A binder for this site on a putative diguanylate cyclase from Thermosipho faces a mixed chemical problem. Aromatic and aliphatic side chains lie beside charged loops and exposed backbone, so the binder has to cover nonpolar surface without stranding the polar groups around it. All structures and outcomes described here come from computation, not from measurement.

Target sequence: MEYLLNLFNGNWVDEITRLPNKDFFENIYPLLKKSNTTFYLIYLDLKFESEEQSEINFVIARIASIIKHSVRIPKDFICRSSEKGFVIILHGVNEIIAKQISSRIKESLDYLLLNYGNKNIKIETDIKIEALGGAPSE

Starting design, a helical minibinder of 86 residues: SEEEELKREVDEKIRELMKKFGGAGMIIMQSFDYVLDLGKSEEQRINILKRFKELAKELMEIEDVEKALEKLEKYVERIKREAAAQ

Predicted starting complex, target first:
């Protein structure tokens, strides 16, 4: 767990959302893959038109809040994996439940209309699911 | 303010928990941020902060990360129930 010591310097926390960032996710991914426990990862990629960072930050912060309220905190874990992307790490579920959770999140986001200044922002989401771990250790 | 001072104290406790628990410390931080957002008033947020300080002291005494996360879950569920009950 030595790579987590660097978090005390703020290197792995996203300043917009306070979620773990891409570098943190990349460091834990091999640990999840080697685990005896099965994890399901929901990858969310957001598509919306924006020419300005403040607008992106507003959207990302709002979406992060919606995701937190759509999952089982603290059992589920969320990272900001890219500028417009998130990964949700599900523990203790099967594929059917993982798909149900992803569909619930997508539905919440598909019906969301955000206002920034005088501009209405509609968000499209792409979702992918990956199963990791569950292999016996020798 | 009392809320702002408590937030600084909680941030220090979270840093200590991250040193002790590694990746589970990120789960603790994410869970705390979630429950603090449930506080609709300054009084509610101060109560959440004070109770987290007590939880953090207890978590520092727990060696088994799974037991620590169980205790965290109970704290989160308690705050959620109180927020819903008003």
């Amino acid at each position: 767990m030595e790579y987590l010591l660097n978090l005390f310097n703020g290197n792995w926390v996203d300043e917009i959302t306070r979620l773990p960032n891409k570098d943190f996710f990349e460091n834990i991914y091999p640990l999840l893959k080697k685990s005896n426990t099965t994890f399901y990862l929901i990858y969310l990629d957001l598509k919306f038109e924006s020419e300005e960072q403040s607008e992106i930050n507003f959207v990302i912060a709002r979406i992060a809040s919606i995701i937190k309220h759509s999952v089982r905190i603290p059992k589920d874990f969320i990272c900001r994996s890219s500028e417009k992307g998130f990964v949700i790490i599900l523990h203790g579920v099967n594929e059917i439940i993982a798909k149900q959770i992803s569909s619930r999140i997508k539905e919440s986001l598909d019906y969301l209309l955000l206002n920034y200044g005088n501009k209405n922002i509609k968000i499209e989401t792409d979702i992918k699911i990956e199963a990791l771990g569950g292999a016996p250790s020798e | 303010s009392e809320e702002e001072e408590l937030k600084r104290e909680v941030d220090e406790k979270i840093r200590e928990l991250m040193k002790k628990f590694g990746g589970a410390g990120m789960i603790i931080m994410q869970s705390f941020d979630y429950v603090l957002d449930l506080g609709k008033s300054e009084e509610q947020r101060i109560n959440i902060l004070k109770r987290f300080k007590e939880l953090a002291k207890e978590l520092m005494e727990i060696e088994d990360v799974e037991k620590a996360l169980e205790k965290l879950e109970k704290y989160v569920e308690r705050i959620k129930r109180e927020a819903a009950a008003q």

At the outset, binder helix 2 supplies most of the interface, meeting target V13, R18, P20, F24, H69, I73, F77 and I78. Helix 1 reaches target F8, and helix 4 lies against target P74 and K75. Each round makes one or more replacements in the template, the best design so far, and is judged against it.

Round 1 makes I27->T/L72->M. Binder I27, in helix 2, rests on target F77, while binder L72, in helix 4, grazes target P74. With these replacements, predicted affinity for the target falls sharply, and the template is kept. The variant cannot be placed on the target with confidence, so its contacts are unknown. A smaller, more polar threonine may cover the aromatic ring poorly, but the two replacements cannot be judged separately.

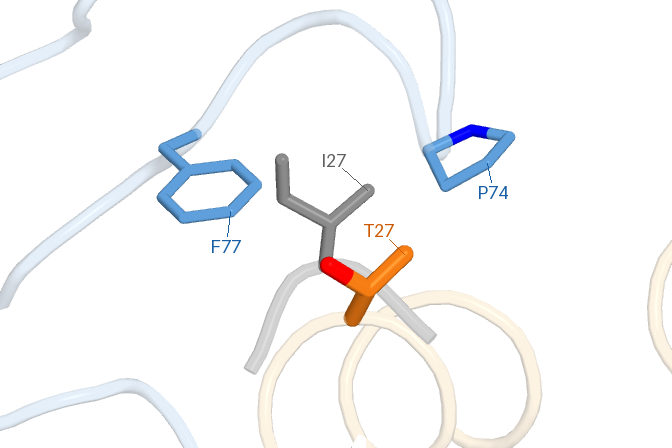
The I27->T replacement near target P74 and F77, with the old side chain in gray, the new one in orange and target residues in blue. Dashes in these pictures mark polar contacts in a single prediction; the text goes by what most predictions agree on, which may be fewer bonds.

Round 2 makes M29->L in helix 2, where the methionine lies against target V13. The predicted effect on binding is favorable, and the variant becomes the template. Leucine keeps the V13 contact, and a salt bridge appears between binder D11 and target R18. Being less flexible than methionine, leucine may offer similar nonpolar contact at a lower cost in side-chain freedom.

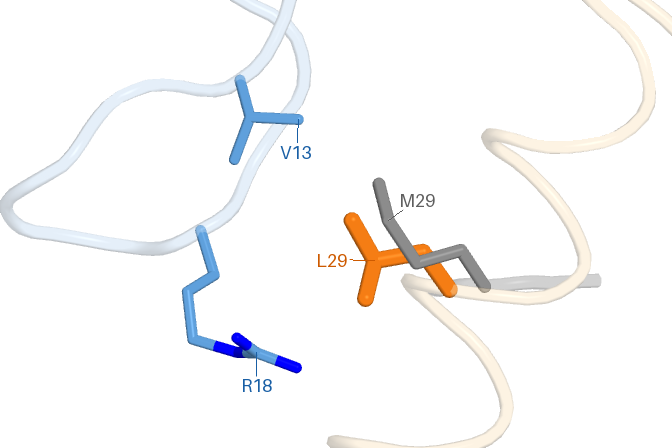
The M29->L replacement beside target V13 and R18.

Round 3 builds R51->Q from the template, at a helix 3 position with no lasting target contact. The variant is predicted to be neither the stronger nor the weaker binder and is set aside. Glutamine also stays clear of the target, which probably explains why losing the charge matters little.

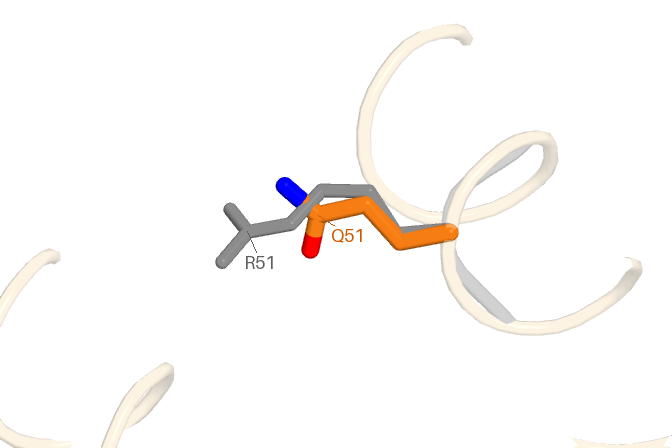
The R51->Q replacement, with no target residue near enough to draw.

Round 4 makes M60->L at another helix 3 position outside the interface. Applied to this binder, the replacement is predicted to be neutral, and M60 stays. Leucine likewise finds no steady partner on the target. The exchange that helped at position 29 thus appears to depend on its setting.

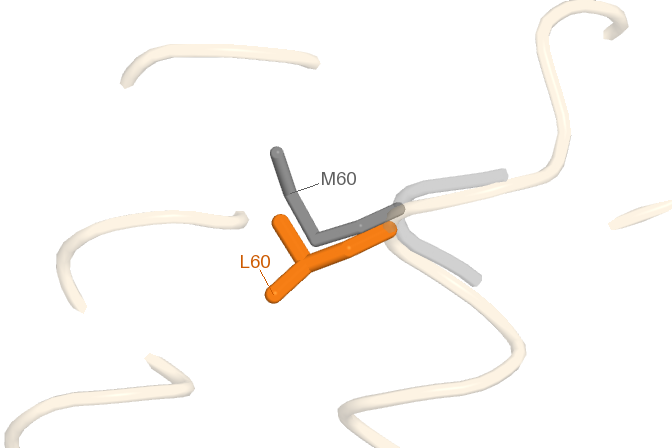
The M60->L replacement, with no target residue within drawing range.

Round 5 makes K80->E in helix 4, where the lysine only brushes target I73. Predicted affinity shows no real departure from the template, which is retained. Glutamate touches I73 just as lightly, suggesting that neither side chain engages the target enough for the charge reversal to register.

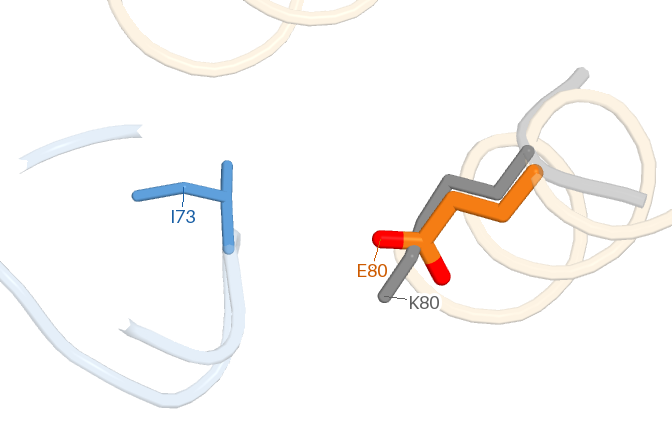
The K80->E replacement next to target I73.

Round 6 makes M26->A in helix 2, where the methionine spreads across target W12, V13, P20, F24 and F77. Predicted binding after the replacement is far better than that of the template, and A26 is carried forward with L29. Alanine retains only P20 and F24, but binder M18 now meets target V13, binder I27 meets target F24, and binder G23 forms a backbone-to-backbone hydrogen bond with target L7. A small nonpolar side chain probably lets the helix settle closer, so a residue with many contacts can still be an obstruction.

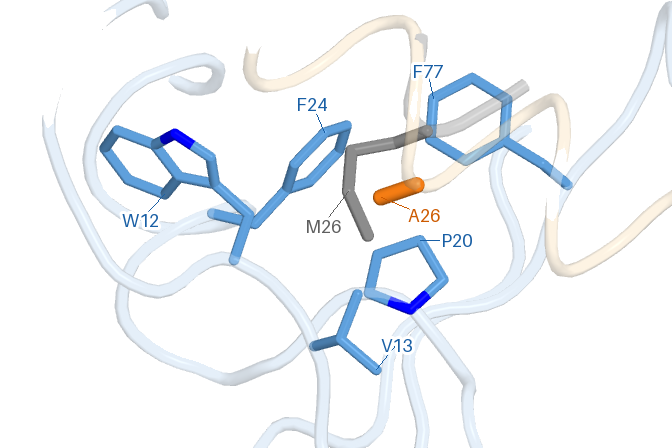
The M26->A replacement among target W12, V13, P20, F24 and F77.

Round 7 makes D33->E/L69->I. Binder D33, in helix 2, lies against target R18 in a salt bridge, and binder L69, in helix 4, contacts target M1. With this pair, affinity is expected to decrease, and neither replacement is kept. Both new residues preserve those interactions, and binder E66 is no longer close to the like charge of target E2, so the contacts do not explain the decline.

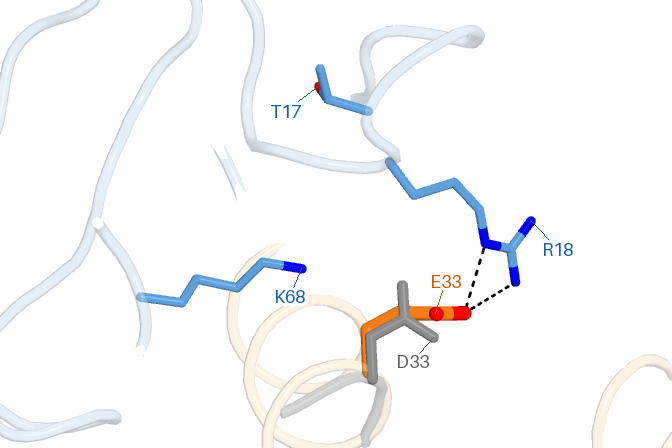
The D33->E replacement with target T17, R18 and K68.

Round 8 makes A26->I/L72->M. Binder A26 sits on target P20 and F24, and binder L72 now rests on target P74. The computed effect on binding is strongly detrimental, and the template stands. Isoleucine additionally reaches target W12 and V13, but binder G23 loses its backbone hydrogen bond and binder M18 leaves V13. Binder M72 has no stable contact. Renewed bulk at position 26 plausibly undoes the close approach, although the lost P74 contact may also contribute.

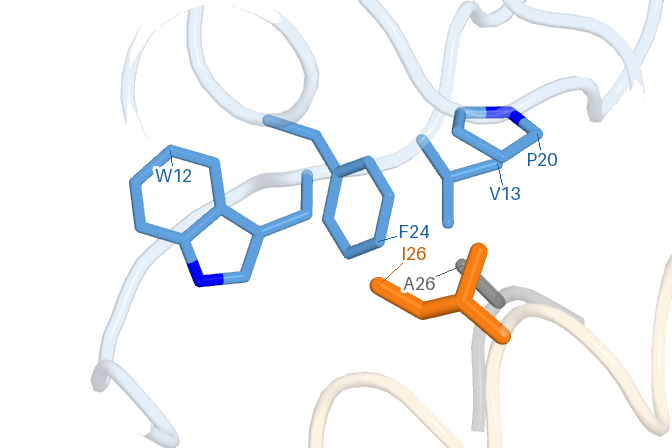
The A26->I replacement facing target W12, V13, P20 and F24.

Round 9 builds D11->E/V76->F from the template. Binder D11, in helix 1, pairs with target R18, and binder V76, in helix 4, leans on target P74. The variant is predicted to be much the weaker binder and is discarded. Glutamate keeps the salt bridge and phenylalanine still meets P74, so no lost contact accounts for the result. One possibility is that the ring is too large to fit comfortably against this loop.

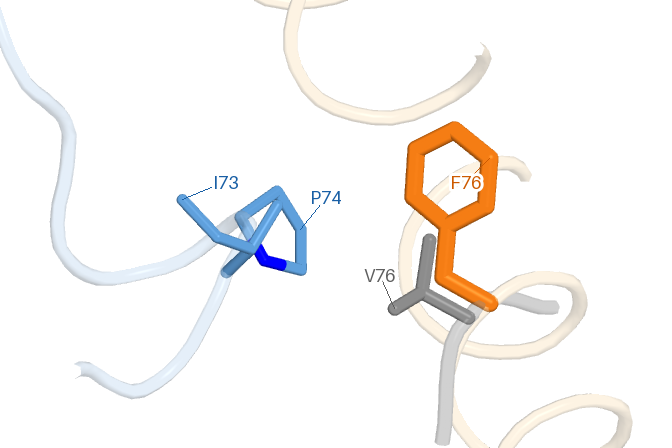
The V76->F replacement beside target I73 and P74.

Round 10 makes A26->D/L38->F, both in helix 2. The alanine contacts target P20 and F24, while the leucine scarcely reaches target H69. Applied together, the replacements are predicted to be detrimental to binding and are not adopted. Binder F38 now lies against H69, which also gains a hydrogen bond from binder D37. However, binder D26 retains only F24, and binder M18 loses target V13. The cost of placing a carboxylate against nonpolar surface may outweigh the added contacts, though neither replacement is tested alone.

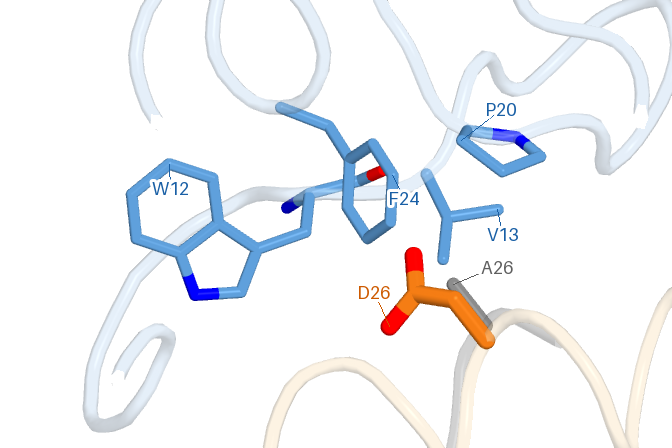
The A26->D replacement near target W12, V13, P20 and F24.

Round 11 makes M18->R/K80->R. Binder M18, in helix 1, touches target V13, while binder K80 has no persistent contact in this template. Predicted affinity shows an improvement, and both arginines join L29 and A26 in the new template. Binder R18 keeps V13 and adds a salt bridge to target E15. Binder R80 hydrogen-bonds to the backbone of target I73, despite approaching the positive target R72. Elsewhere, binder D37 hydrogen-bonds to target H69, and binder K7 nears the like charge of target R18. The new polar bonds presumably outweigh the repulsions, but this round alone cannot apportion the credit.

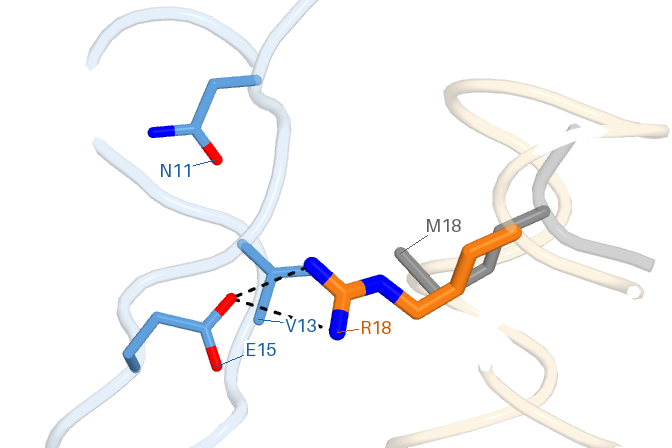
The M18->R replacement with target N11, V13 and E15.

Round 12 makes Y34->F in helix 2, where the tyrosine lies across target K68, H69 and I73. Modelled binding afterward is on par with that of the template, so Y34 remains. Phenylalanine covers the same residues, and binder Q30 gains contact with K68. The tyrosine hydroxyl therefore seems dispensable.

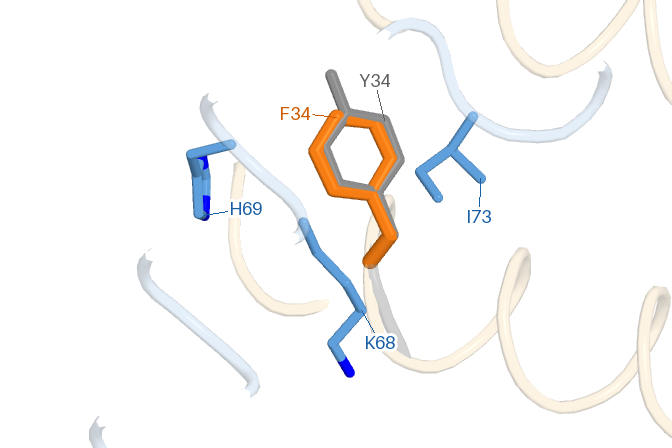
The Y34->F replacement against target K68, H69 and I73.

Round 13 makes R18->M in the binder, reverting the arginine that contacts target V13 and pairs with target E15. With methionine restored, affinity is expected to stay about the same, and the template is unchanged. The V13 contact survives, while the salt bridge disappears. Because this variant still carries R80, the comparison suggests that K80->R supplies most of the gain in round 11, perhaps through its hydrogen bond to the target backbone.

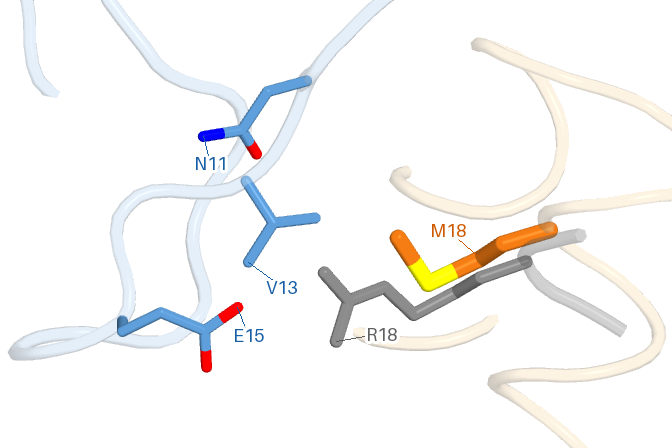
The binder's R18->M replacement near target N11, V13 and E15.

Round 14 makes D11->E alone, lengthening the side chain that pairs with target R18. The predicted effect on binding is neutral, and D11 is retained. Glutamate maintains the salt bridge, while binder K7 moves away from target R18 and binder D37 loses its hydrogen bond to target H69. Either acid seems acceptable, which points to V76->F as the main liability in round 9, although the template has since changed.

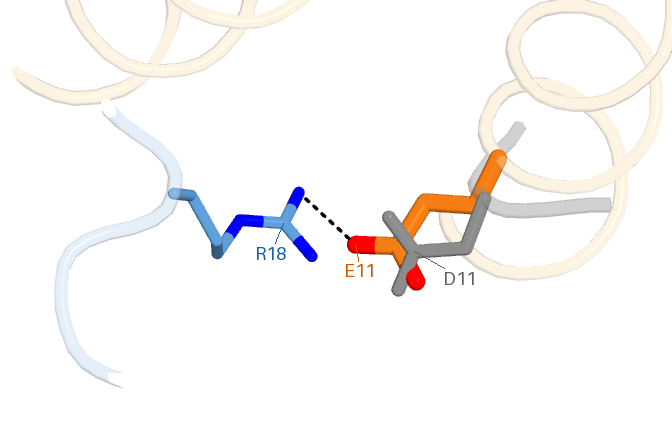
The D11->E replacement beside target R18.

Round 15 builds R18->K from the template, again replacing the binder arginine that meets target V13 and E15. The variant is predicted to bind neither more nor less strongly and is not carried forward. Lysine only skims V13 and makes no bridge to E15. Target R18 also loses its salt bridge with binder D11, its packing with binder D33 and its proximity to the positive binder K7. These interactions probably contribute little on balance, as is common for charged groups exposed to water.

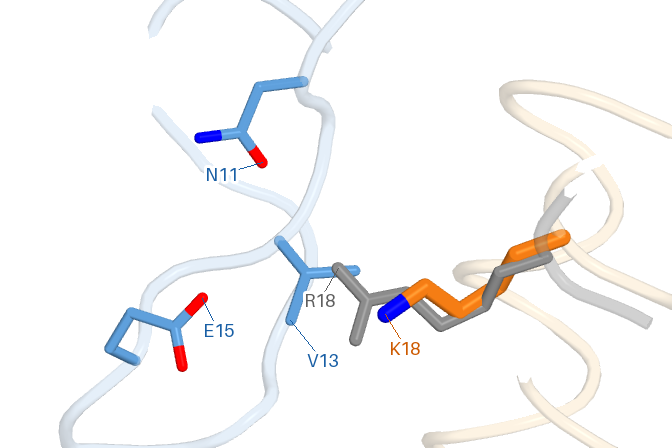
The binder's R18->K replacement with target N11, V13 and E15.

Round 16 makes D11->P/A26->G. Binder D11 forms its salt bridge with target R18, and binder A26 nestles against target W12, P20 and F24. In this binder, the pair is predicted to be highly detrimental to binding, and the template is kept. Proline has no steady target contact, glycine only grazes target V13 and P20, and binder D33 no longer lies against target R18. Both new residues tend to destabilize helices, and glycine also removes the methyl group that meets the nonpolar patch, so either or both may be responsible.

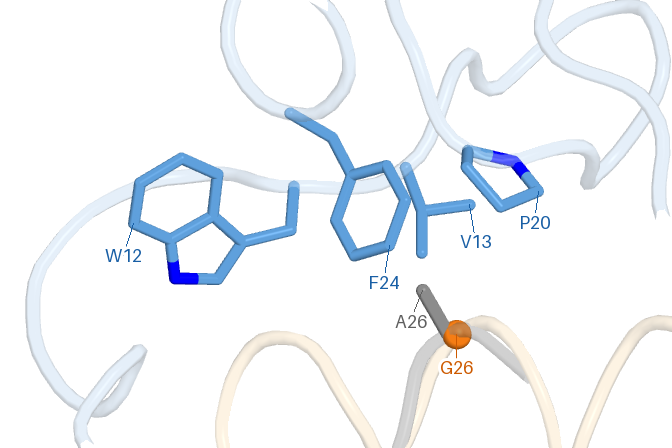
The A26->G replacement among target W12, V13, P20 and F24.

The best design overall is the template from round 11, which carries M18->R/M26->A/M29->L/K80->R. It is predicted to bind far better than the starting design, and its interface is modelled with confidence.

Final sequence: SEEEELKREVDEKIRELRKKFGGAGAIILQSFDYVLDLGKSEEQRINILKRFKELAKELMEIEDVEKALEKLEKYVERIRREAAAQ

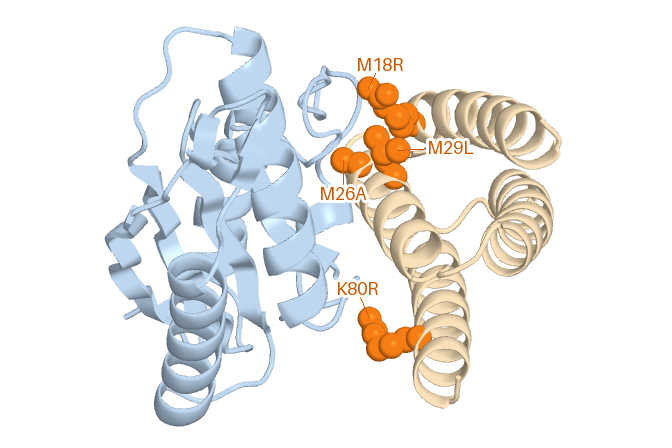
The whole final complex, with the target in pale blue, the binder in pale orange and the side chains that differ from the start as orange spheres.

For this target, the predictions favor a binder whose helix 2 sits close to the nonpolar patch around target P20, F24 and F77. Alanine at binder position 26 gives the clearest gain, apparently by letting binder G23 reach the backbone of target L7. Around it, the favored design has isoleucine at 27, leucine at 29, an aromatic ring at 34 with or without a hydroxyl, and a glutamine at 30, never varied, that bonds to the backbone of target I78. Binder D33 and D37 supply polar partners for target R18 and H69, respectively. On helix 4, the predictions favor aliphatic L72 and V76 against target P74, and an arginine at 80 that reaches the backbone of target I73.

Binder position 11 accepts either acid, position 18 accepts arginine, methionine or lysine, and the helix 3 replacements make little predicted difference. The changes to avoid are bulk at position 26 and, probably, a large ring at 76. A charge or glycine at 26, threonine at 27, proline at 11, methionine at 72 and D33->E/L69->I also merit caution, although the evidence against them comes only from paired replacements.